The starting design is an 83-residue helical minibinder that lays its fourth helix across the target, a STAS domain-containing protein from Jeotgalibacillus. Its first helix lends some support from the side. All structures and outcomes here come from model predictions, not from experiments.

Target sequence: MNDIEKLTHENLVLTKKVQELESTIEDLSAPIISSIIPDTILVPLLGQLSDYRFNHIQSKILQGCVNRQIEHAVIDFTGLTYEDLDENGFELLSRQIDDLTGALQLMGIETLYVGFSPILIQRMVEYGQINLATIHAFSTFRTALQYLMDKKGLVFEKKELV

Starting design: SDFYDMLEDLEEYIEENEEKYDENELDFFYDMLDEQYEKGEELLSLEEIKKKAEEYGVSIKIYHTFYYMLEMFGGLLEYLESQ

The two are predicted to dock like this:
């Protein structure tokens, strides 16, 4: 094996290891959880918001949906901290939320956002020009759950939800 | 009461889905149900669930799974009572 072939092989190995580590970080910080509600997944976001790369979260959601009929994704911001974000950070976050929402909608997945604090909403409107009429945002998981029950036309008996 | 009936339904849901979890994860779920029964009608918080999860060594995904199960069944009960 000549020097070029050896370096090319080592680059490939390192590239695969980097990809594996990135996937592991995403699994630990944004797990995808199946829901009792049909065709719905839950994604709690954990840690500091500055660490999230929403294009990777989008790709991971789509991978989790392979050969499945997923209609709704609940993205839960309750566990995030974002006190360290500045104006540019909130502008970027707003664009990332719009991009995530739009990309999932093209795949037939409606996105519901949970746990936007009043301060977070205020900052995204002020600095990010987010249009709240175009996203579904709920203060709590319970209010998002109510929306899903109504939207899906579920018969409200225990058996229908299990 | 309706609350304790809801907990029985959650237990049945876990039993029907046991194939999705390993033995340690199931032991965690059933222990959490016992704690919820002992606590009464105030739902366990995520912090309380996480504390027990550390004892069992279950993953972040698993203890959030139980948290969302509890919130979903509690939310369903609250919704049905409002109708």
């Amino acid at each position: 094996m000549n020097d070029i072939e050896k370096l090319t092989h080592e680059n490939l190995v390192l590239t695969k290891k980097v990809q594996e580590l990135e996937s592991t970080i995403e699994d630990l910080s944004a797990p995808i959880i199946s829901s009792i509600i049909p065709d719905t997944i839950l994604v709690p976001l954990l840690g500091q918001l500055s660490d999230y790369r929403f294009n990777h979260i989008q790709s991971k959601i789509l991978q989790g949906c392979v050969n499945r009929q997923i209609e709704h994704a609940v993205i839960d911001f309750t566990g995030l901290t974002y006190e360290d974000l500045d104006e540019n950070g909130f502008e970027l976050l707003s664009r990332q939320i719009d991009d995530l929402t739009g990309a999932l909608q093209l795949m037939g997945i409606e996105t519901l956002y949970v746990g936007f604090s009043p301060i977070l909403i205020q900052r995204m409107v002020e600095y990010g020009q987010i249009n709240l009429a175009t996203i579904h945002a709920f203060s709590t998981f319970r209010t998002a759950l109510q929306y899903l029950m109504d939207k899906k036309g579920l018969v409200f008996e225990k058996k229908e939800l299990v | 009461s309706d609350f304790y009936d809801m907990l029985e339904d959650l237990e049945e849901y876990i039993e029907e889905n046991e194939e999705k979890y390993d033995e340690n994860e199931l032991d965690f779920f059933y222990d959490m149900l016992d704690e919820q029964y002992e606590k009464g009608e105030e739902l366990l918080s995520l912090e309380e669930i996480k504390k027990k999860a550390e004892e069992y060594g279950v993953s972040i995904k698993i203890y959030h799974t139980f948290y969302y199960m509890l919130e979903m069944f509690g939310g369903l009960l609250e919704y049905l009572e409002s109708q």

Near the middle of the fourth helix, the binder's Y68 lies among the target's I33, L42, P44 and F141 and hydrogen bonds to its D76. One turn along, binder M72 meets target S35, I36, L42 and F141, while binder E71 and E78 form salt bridges with target R142. Each variant is compared with the reference, meaning the best design so far, and its swaps carry forward only if it does better.

## Positions 13 and 72

Does swapping Y to S at position 13 and M to Y at position 72 make the binder bind better? No, predicted binding is far worse. Both original residues touch the target's I36. Serine offers it much less surface, while tyrosine may be too bulky for the space methionine fills. The variant cannot be placed reliably on the target, so these remain inferences.

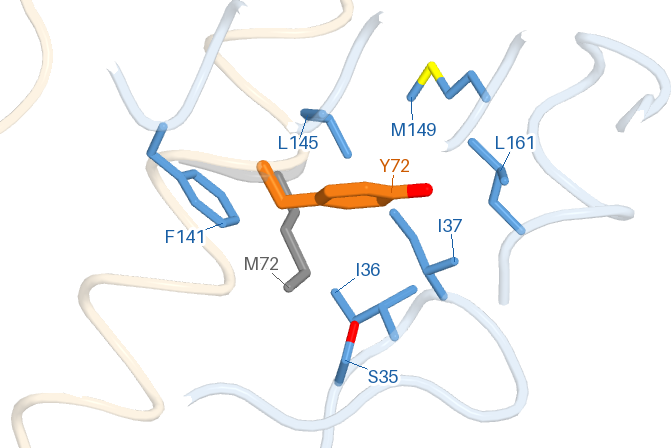
M to Y at position 72, overlaid on the earlier pose near target S35, I36 and F141, with the old side chain gray, the new one orange and target residues blue. Only one of the repeated predictions is pictured each time, with dashes for its possible hydrogen bonds; the text goes by what most predictions agree on, which may be fewer bonds.

## Positions 75 and 78

With G to H at position 75 and E to I at position 78, does the binder hold on more tightly? Seemingly not; its predicted grip loosens. Binder G75 only grazes target R142 and L145, and a histidine ring may crowd them. Isoleucine has no charge to continue E78's salt bridge with R142. No dependable pose emerges to show which matters more.

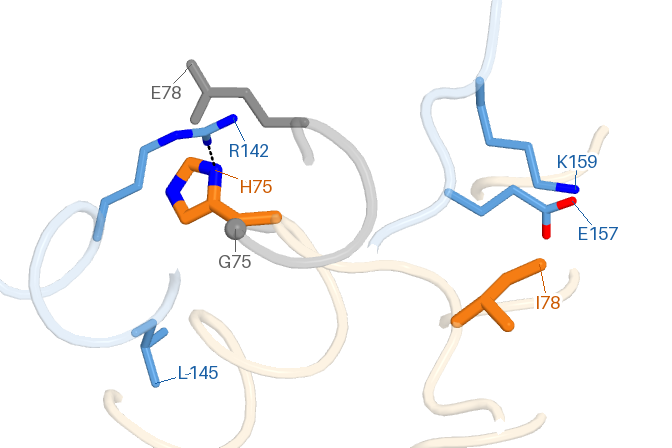
G to H at position 75 and E to I at position 78, beside target R142 and L145.

## Positions 43 and 71

How do L to N at position 43 and E to K at position 71 affect the favourability of binding? It goes down sharply in the prediction, and the pose becomes uncertain. Binder L43, in a loop, hardly reaches target R142. E71 rests against target F141 and holds R142 through a salt bridge and a backbone hydrogen bond. Lysine would set one positive charge against another, making it the likelier culprit.

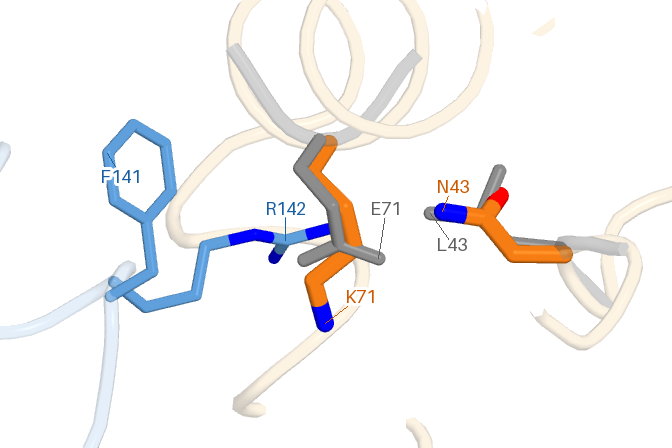
E to K at position 71 and L to N at position 43, overlaid on the earlier pose near target F141 and R142.

## Positions 60 and 78

What do I to T at position 60 and E to V at position 78 do for binding? They are predicted to impair it. Binder T60 engages more than isoleucine did, hydrogen bonding to the backbone of target L28 and touching P31 and L46. But valine gives up the salt bridge to target R142, and binder E71 loses its backbone bond to that arginine. The losses there may outweigh the gains.

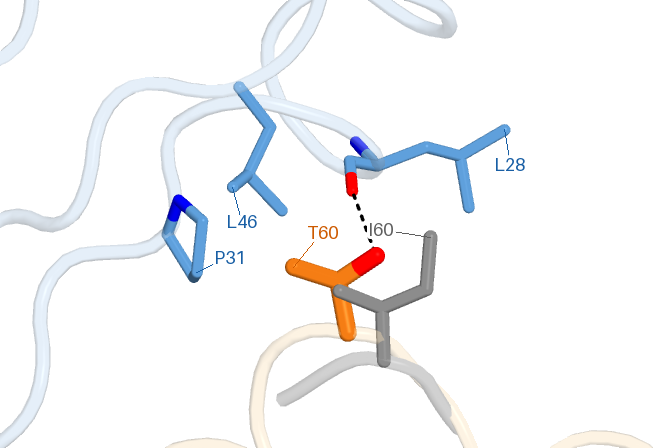
I to T at position 60, among target L28, P31 and L46.

## Positions 9 and 64

Are D to A at position 9 and H to M at position 64 expected to enhance affinity or reduce it? They are expected to enhance it, and this variant becomes the reference. On the first helix, position 9 trades contact with target K158 for L161. Binder M64 meets the same target P44 and L46 as histidine did, and binder I60 settles against target P31. A flexible, nonpolar methionine plausibly suits that greasy patch better, though the two swaps cannot be separated here.

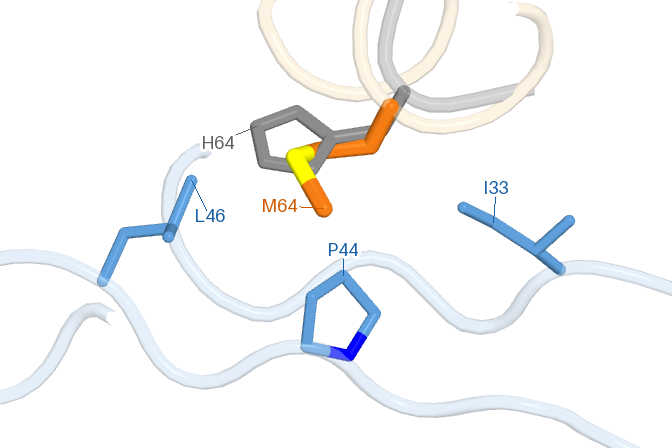
H to M at position 64, next to target I33, P44 and L46.

## Positions 12 and 68

Where does a variant with E to D at position 12 and Y to F at position 68 rank? Below the reference in predicted binding. Binder E12 only brushes target V162, so aspartate has little to lose. Phenylalanine keeps tyrosine's neighbours but lacks the hydroxyl that bonds to target D76, and binder E71's backbone bond to target R142 also disappears. Leaving D76 beside a ring with no donor is a plausible cost.

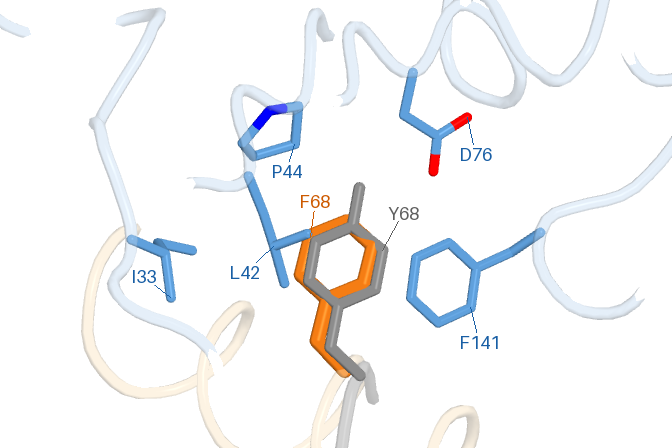
Y to F at position 68, surrounded by target I33, L42, P44, D76 and F141.

## Positions 9 and 63

Do A to W at position 9 and Y to L at position 63 improve binding? No, predicted binding stays about the same. For all its size, tryptophan finds only the target L161 that alanine already reached. Leucine lets go of target L46, as does binder M64, and binder I60 leaves target P31. These outlying contacts may be dispensable, or the swaps may offset each other.

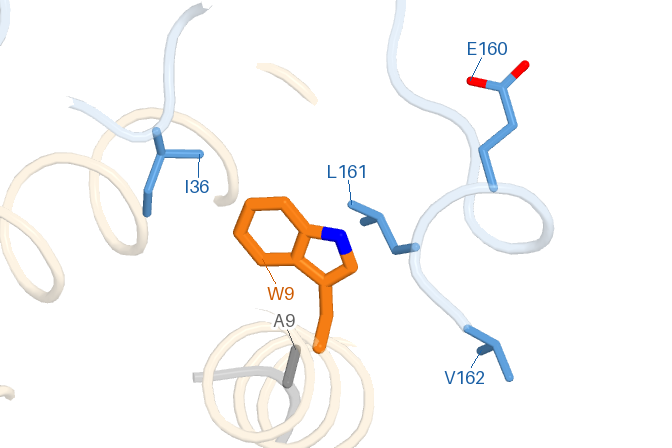
A to W at position 9, near target I36, L161 and V162.

## Positions 9 and 68

Does the binder hold on more tightly with A to M at position 9 and Y to L at position 68? Seemingly not; its modelled grip loosens greatly, leaving no trustworthy pose. Position 9, beside target L161, has just taken a tryptophan with little net effect, so suspicion falls on 68. Leucine is hydrophobic, but has neither the flat ring that fills this pocket nor a hydroxyl for target D76.

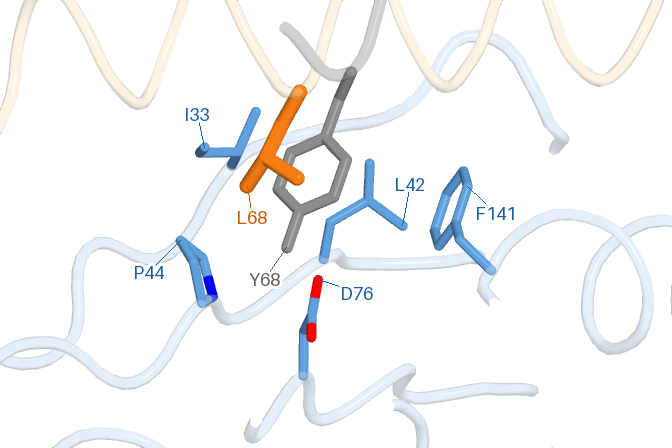
Y to L at position 68, with target I33, L42, P44, D76 and F141.

## Positions 73 and 75

What happens to the favourability of binding with F to I at position 73 and G to E at position 75? It is computed to fall steeply. Isoleucine loses phenylalanine's contact with target I36. Glutamate reaches target L145 and Q146, while binder M72 shifts from target S35 and L42 towards L145, and binder E71 loses its backbone bond to target R142. A side chain in place of glycine may nudge the helix out of position.

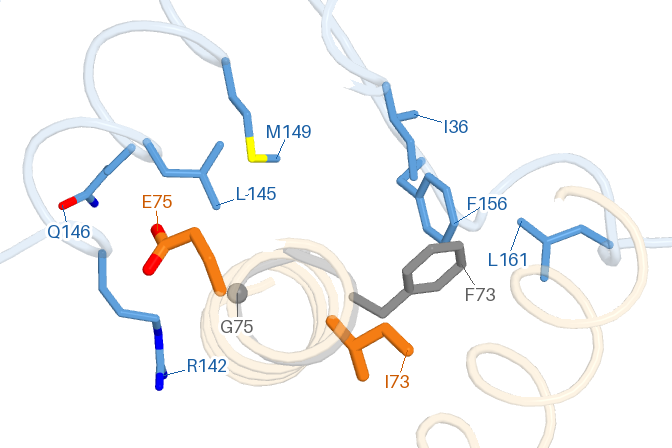
F to I at position 73 and G to E at position 75, with target I36, R142, L145 and Q146.

## Positions 71 and 73

And E to D at position 71 with F to M at position 73? Together they badly impair predicted binding. The shorter aspartate keeps the salt bridge to target R142 and the contact with F141, but the backbone hydrogen bond goes. Methionine fails to hold target I36, and binder M64 and M72 slip off target L46 and L42, respectively. Keeping the charge is not enough in this pairing, perhaps because the ring at 73 matters in its own right.

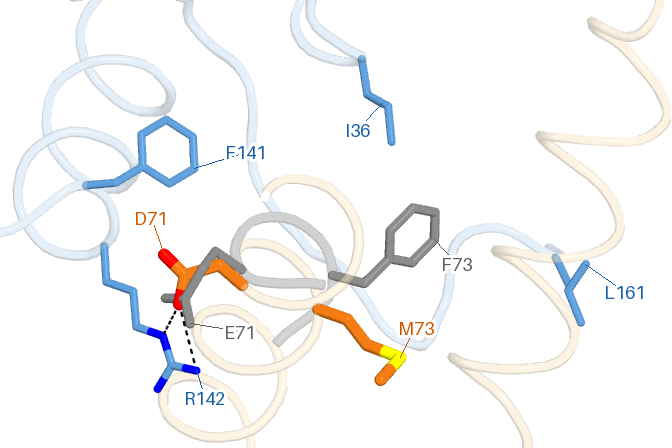
E to D at position 71 and F to M at position 73, near target I36, F141 and R142.

## Positions 68 and 71

Should Y to F at position 68 and E to Q at position 71 raise affinity or lower it? They are expected to lower it. Both residues keep roughly their shape and nonpolar contacts, yet phenylalanine drops the hydrogen bond to target D76 and glutamine drops both polar links to target R142. Binder L76 and E78 gain some packing against target L145 and R142, apparently too little to compensate.

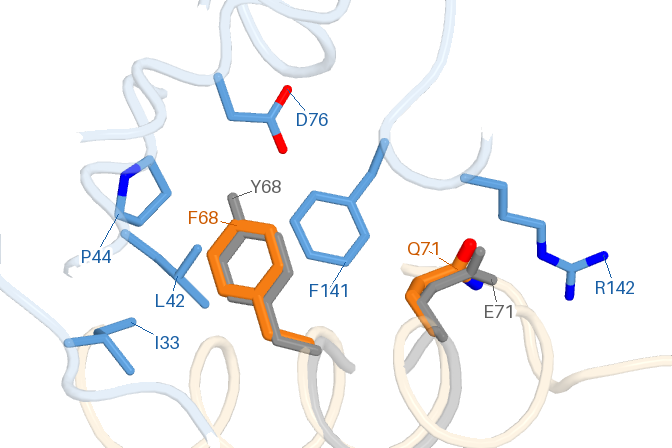
Y to F at position 68 and E to Q at position 71, with target D76, F141 and R142.

## Positions 68 and 78

How does Y to N at position 68 with E to P at position 78 compare with the reference? It ranks lower in predicted binding. Of tyrosine's pocket, the small asparagine keeps only target F141. Proline, a poor fit for a helix, loses the salt bridge to target R142 and just skims Q146. The whole binder shifts, breaking away from target I36 and P31 while finding new contacts at target L46 and T78.

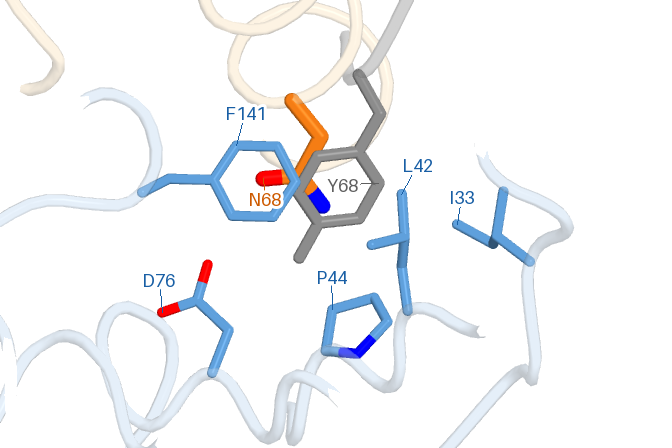
Y to N at position 68, with target I33, L42, P44, D76 and F141.

## Positions 12 and 79

Does the binder do better with E to Q at position 12 and Y to W at position 79? No, predicted binding is essentially unchanged. Position 12 loses only a faint touch on target V162. Near the end of the fourth helix, tryptophan stays on target M149 and picks up V155, but gives up Q146 and the hydrogen bond to D150. This looks like an even trade of polar contact for nonpolar surface.

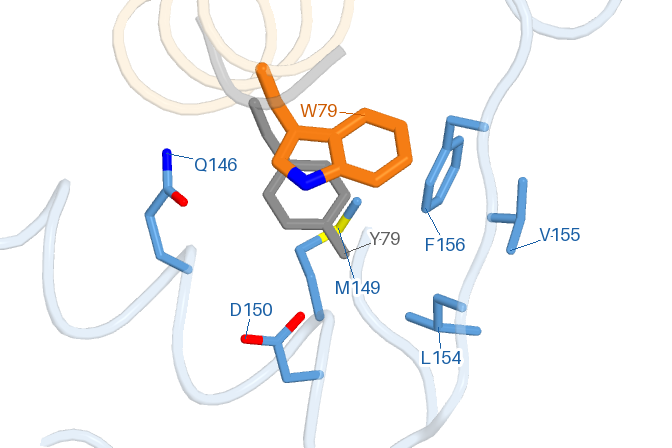
Y to W at position 79, near target Q146, M149, D150 and V155.

## Positions 9 and 71

Is the hold any tighter with A to K at position 9 and E to I at position 71? Seemingly not; the predicted grip weakens. Lysine loses contact with target L161. Isoleucine still leans on target F141, but has neither the salt bridge nor the backbone bond to R142. As with glutamine, covering F141 alone appears to do only part of glutamate's job.

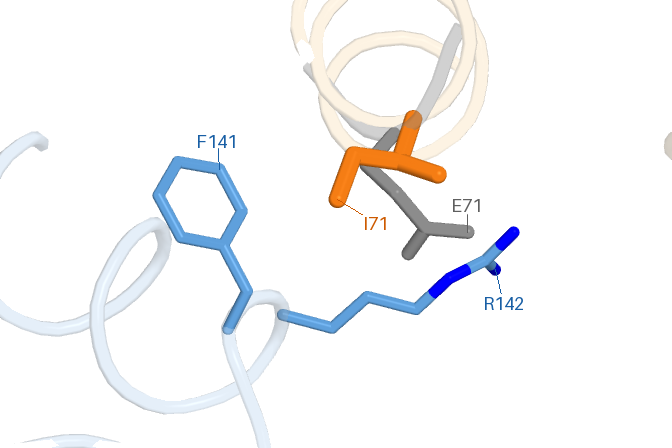
E to I at position 71, beside target F141 and R142.

## Positions 9 and 74

How is the favourability of binding affected by A to D at position 9 and G to A at position 74? It goes up in the prediction, making this the new reference. The contacts do not explain why: the restored aspartate has no lasting partner on the target, and alanine, like glycine, only grazes target R142. Alanine favours helices more than glycine does, so it may steady the binding helix, but it is not tested alone.

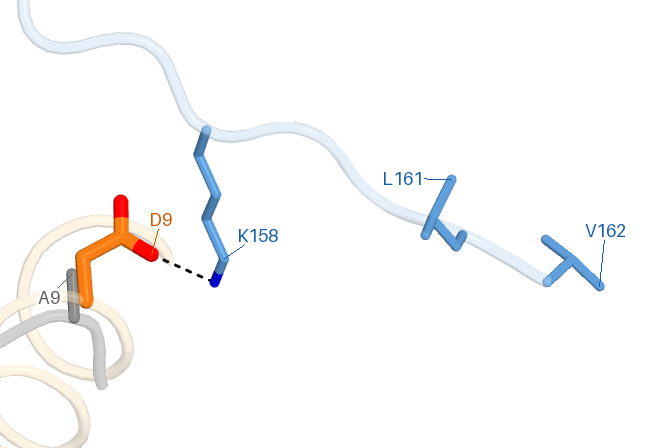
A to D at position 9, near target K158, L161 and V162.

## Position 72

What does M to E at position 72 do for binding? It greatly improves predicted binding, and the variant takes over as the reference. Methionine in the previous design lies against target I36, F141 and L145. Glutamate keeps those contacts and adds hydrogen bonds to target S35 and the backbone of I36. Binder T65 also comes to rest on target I33.

As the only swap, this one earns the credit. The site looks hydrophobic, but the target loop beside it offers polar groups that methionine leaves unpaired. Glutamate appears to serve both needs, with its carbon stem against the nonpolar residues and its carboxylate at the loop.

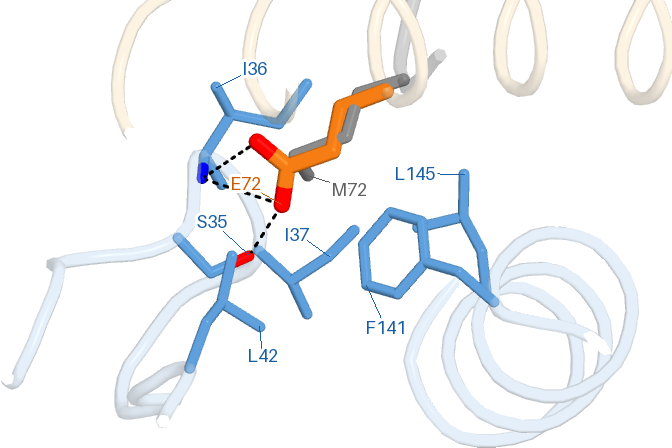
M to E at position 72, with target S35, I36, F141 and L145.

## Position 72 again

Is E to P at position 72 expected to enhance or reduce affinity? It is expected to reduce it heavily, and no reliable pose is found. Proline has no side-chain acceptor for target S35 or the I36 backbone. It also tends to kink helices, so it may disturb the binder's neighbouring contacts too.

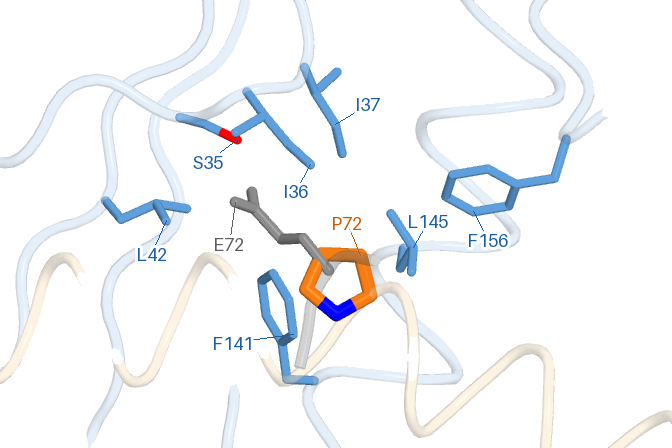
E to P at position 72, near target S35, I36, F141 and L145.

## Positions 68 and 72

Where does Y to H at position 68 with E to R at position 72 rank? Far below the reference in predicted binding, with no clear placement on the target. Histidine is shorter than tyrosine and probably struggles to reach target D76. Arginine puts a long, positive donor where glutamate accepts hydrogen bonds from the target loop. Either could account for the drop.

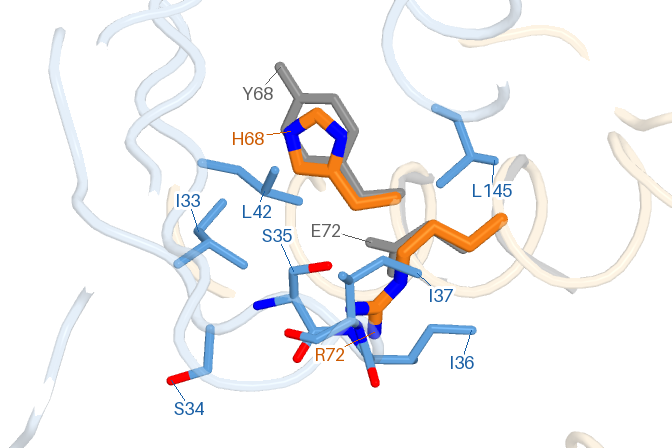
Y to H at position 68 and E to R at position 72, overlaid on the earlier pose near target I33, S35, I36 and L42.

## What this target wants

The best design is the variant that introduces E72. It is predicted to bind far better than the start, with a confidently modelled interface. Position 9 is back to aspartate, leaving three changes: H to M at position 64, M to E at position 72 and G to A at position 74.

Final design: SDFYDMLEDLEEYIEENEEKYDENELDFFYDMLDEQYEKGEELLSLEEIKKKAEEYGVSIKIYMTFYYMLEEFAGLLEYLESQ

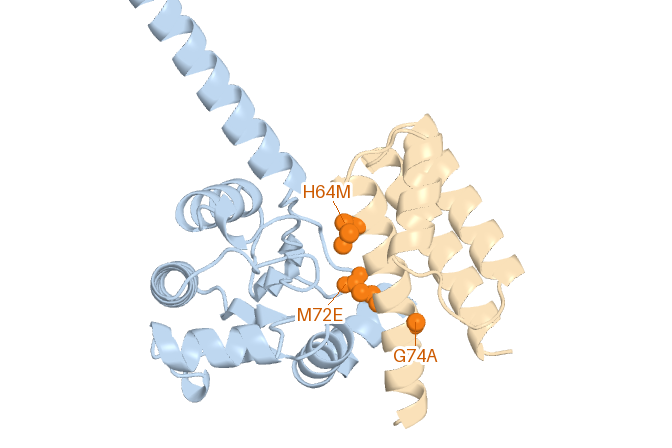
The final complex, with the target pale blue, the binder pale orange and the side chains that differ from the start as orange spheres.

The predictions favour a continuous helix that pairs nonpolar packing with well-placed polar groups. At binder position 68 they favour tyrosine, with its ring among target I33, L42, P44 and F141 and its hydroxyl on D76. At 72 they favour glutamate, bonded to target S35 and the I36 backbone, which is the clearest single gain. Glutamates at 71 and 78 pair with target R142, and phenylalanine at 73 joins binder Y13 on target I36.

Around that core, the favoured design has methionine at 64 against target P44, a helix-friendly alanine at 74, leucine at 76 against target M149 and F156, and an aromatic ring at 79 on M149. Positions 9 and 12 appear to contribute little direct contact.

The predictions disfavour losing the ring or hydroxyl at 68, replacing the glutamates facing target R142, giving up the ring at 73, and putting large side chains at 75. They also disfavour proline, tyrosine or arginine at 72. Apart from the proline at 72, those warnings rest on paired swaps, so they are less certain for any one position.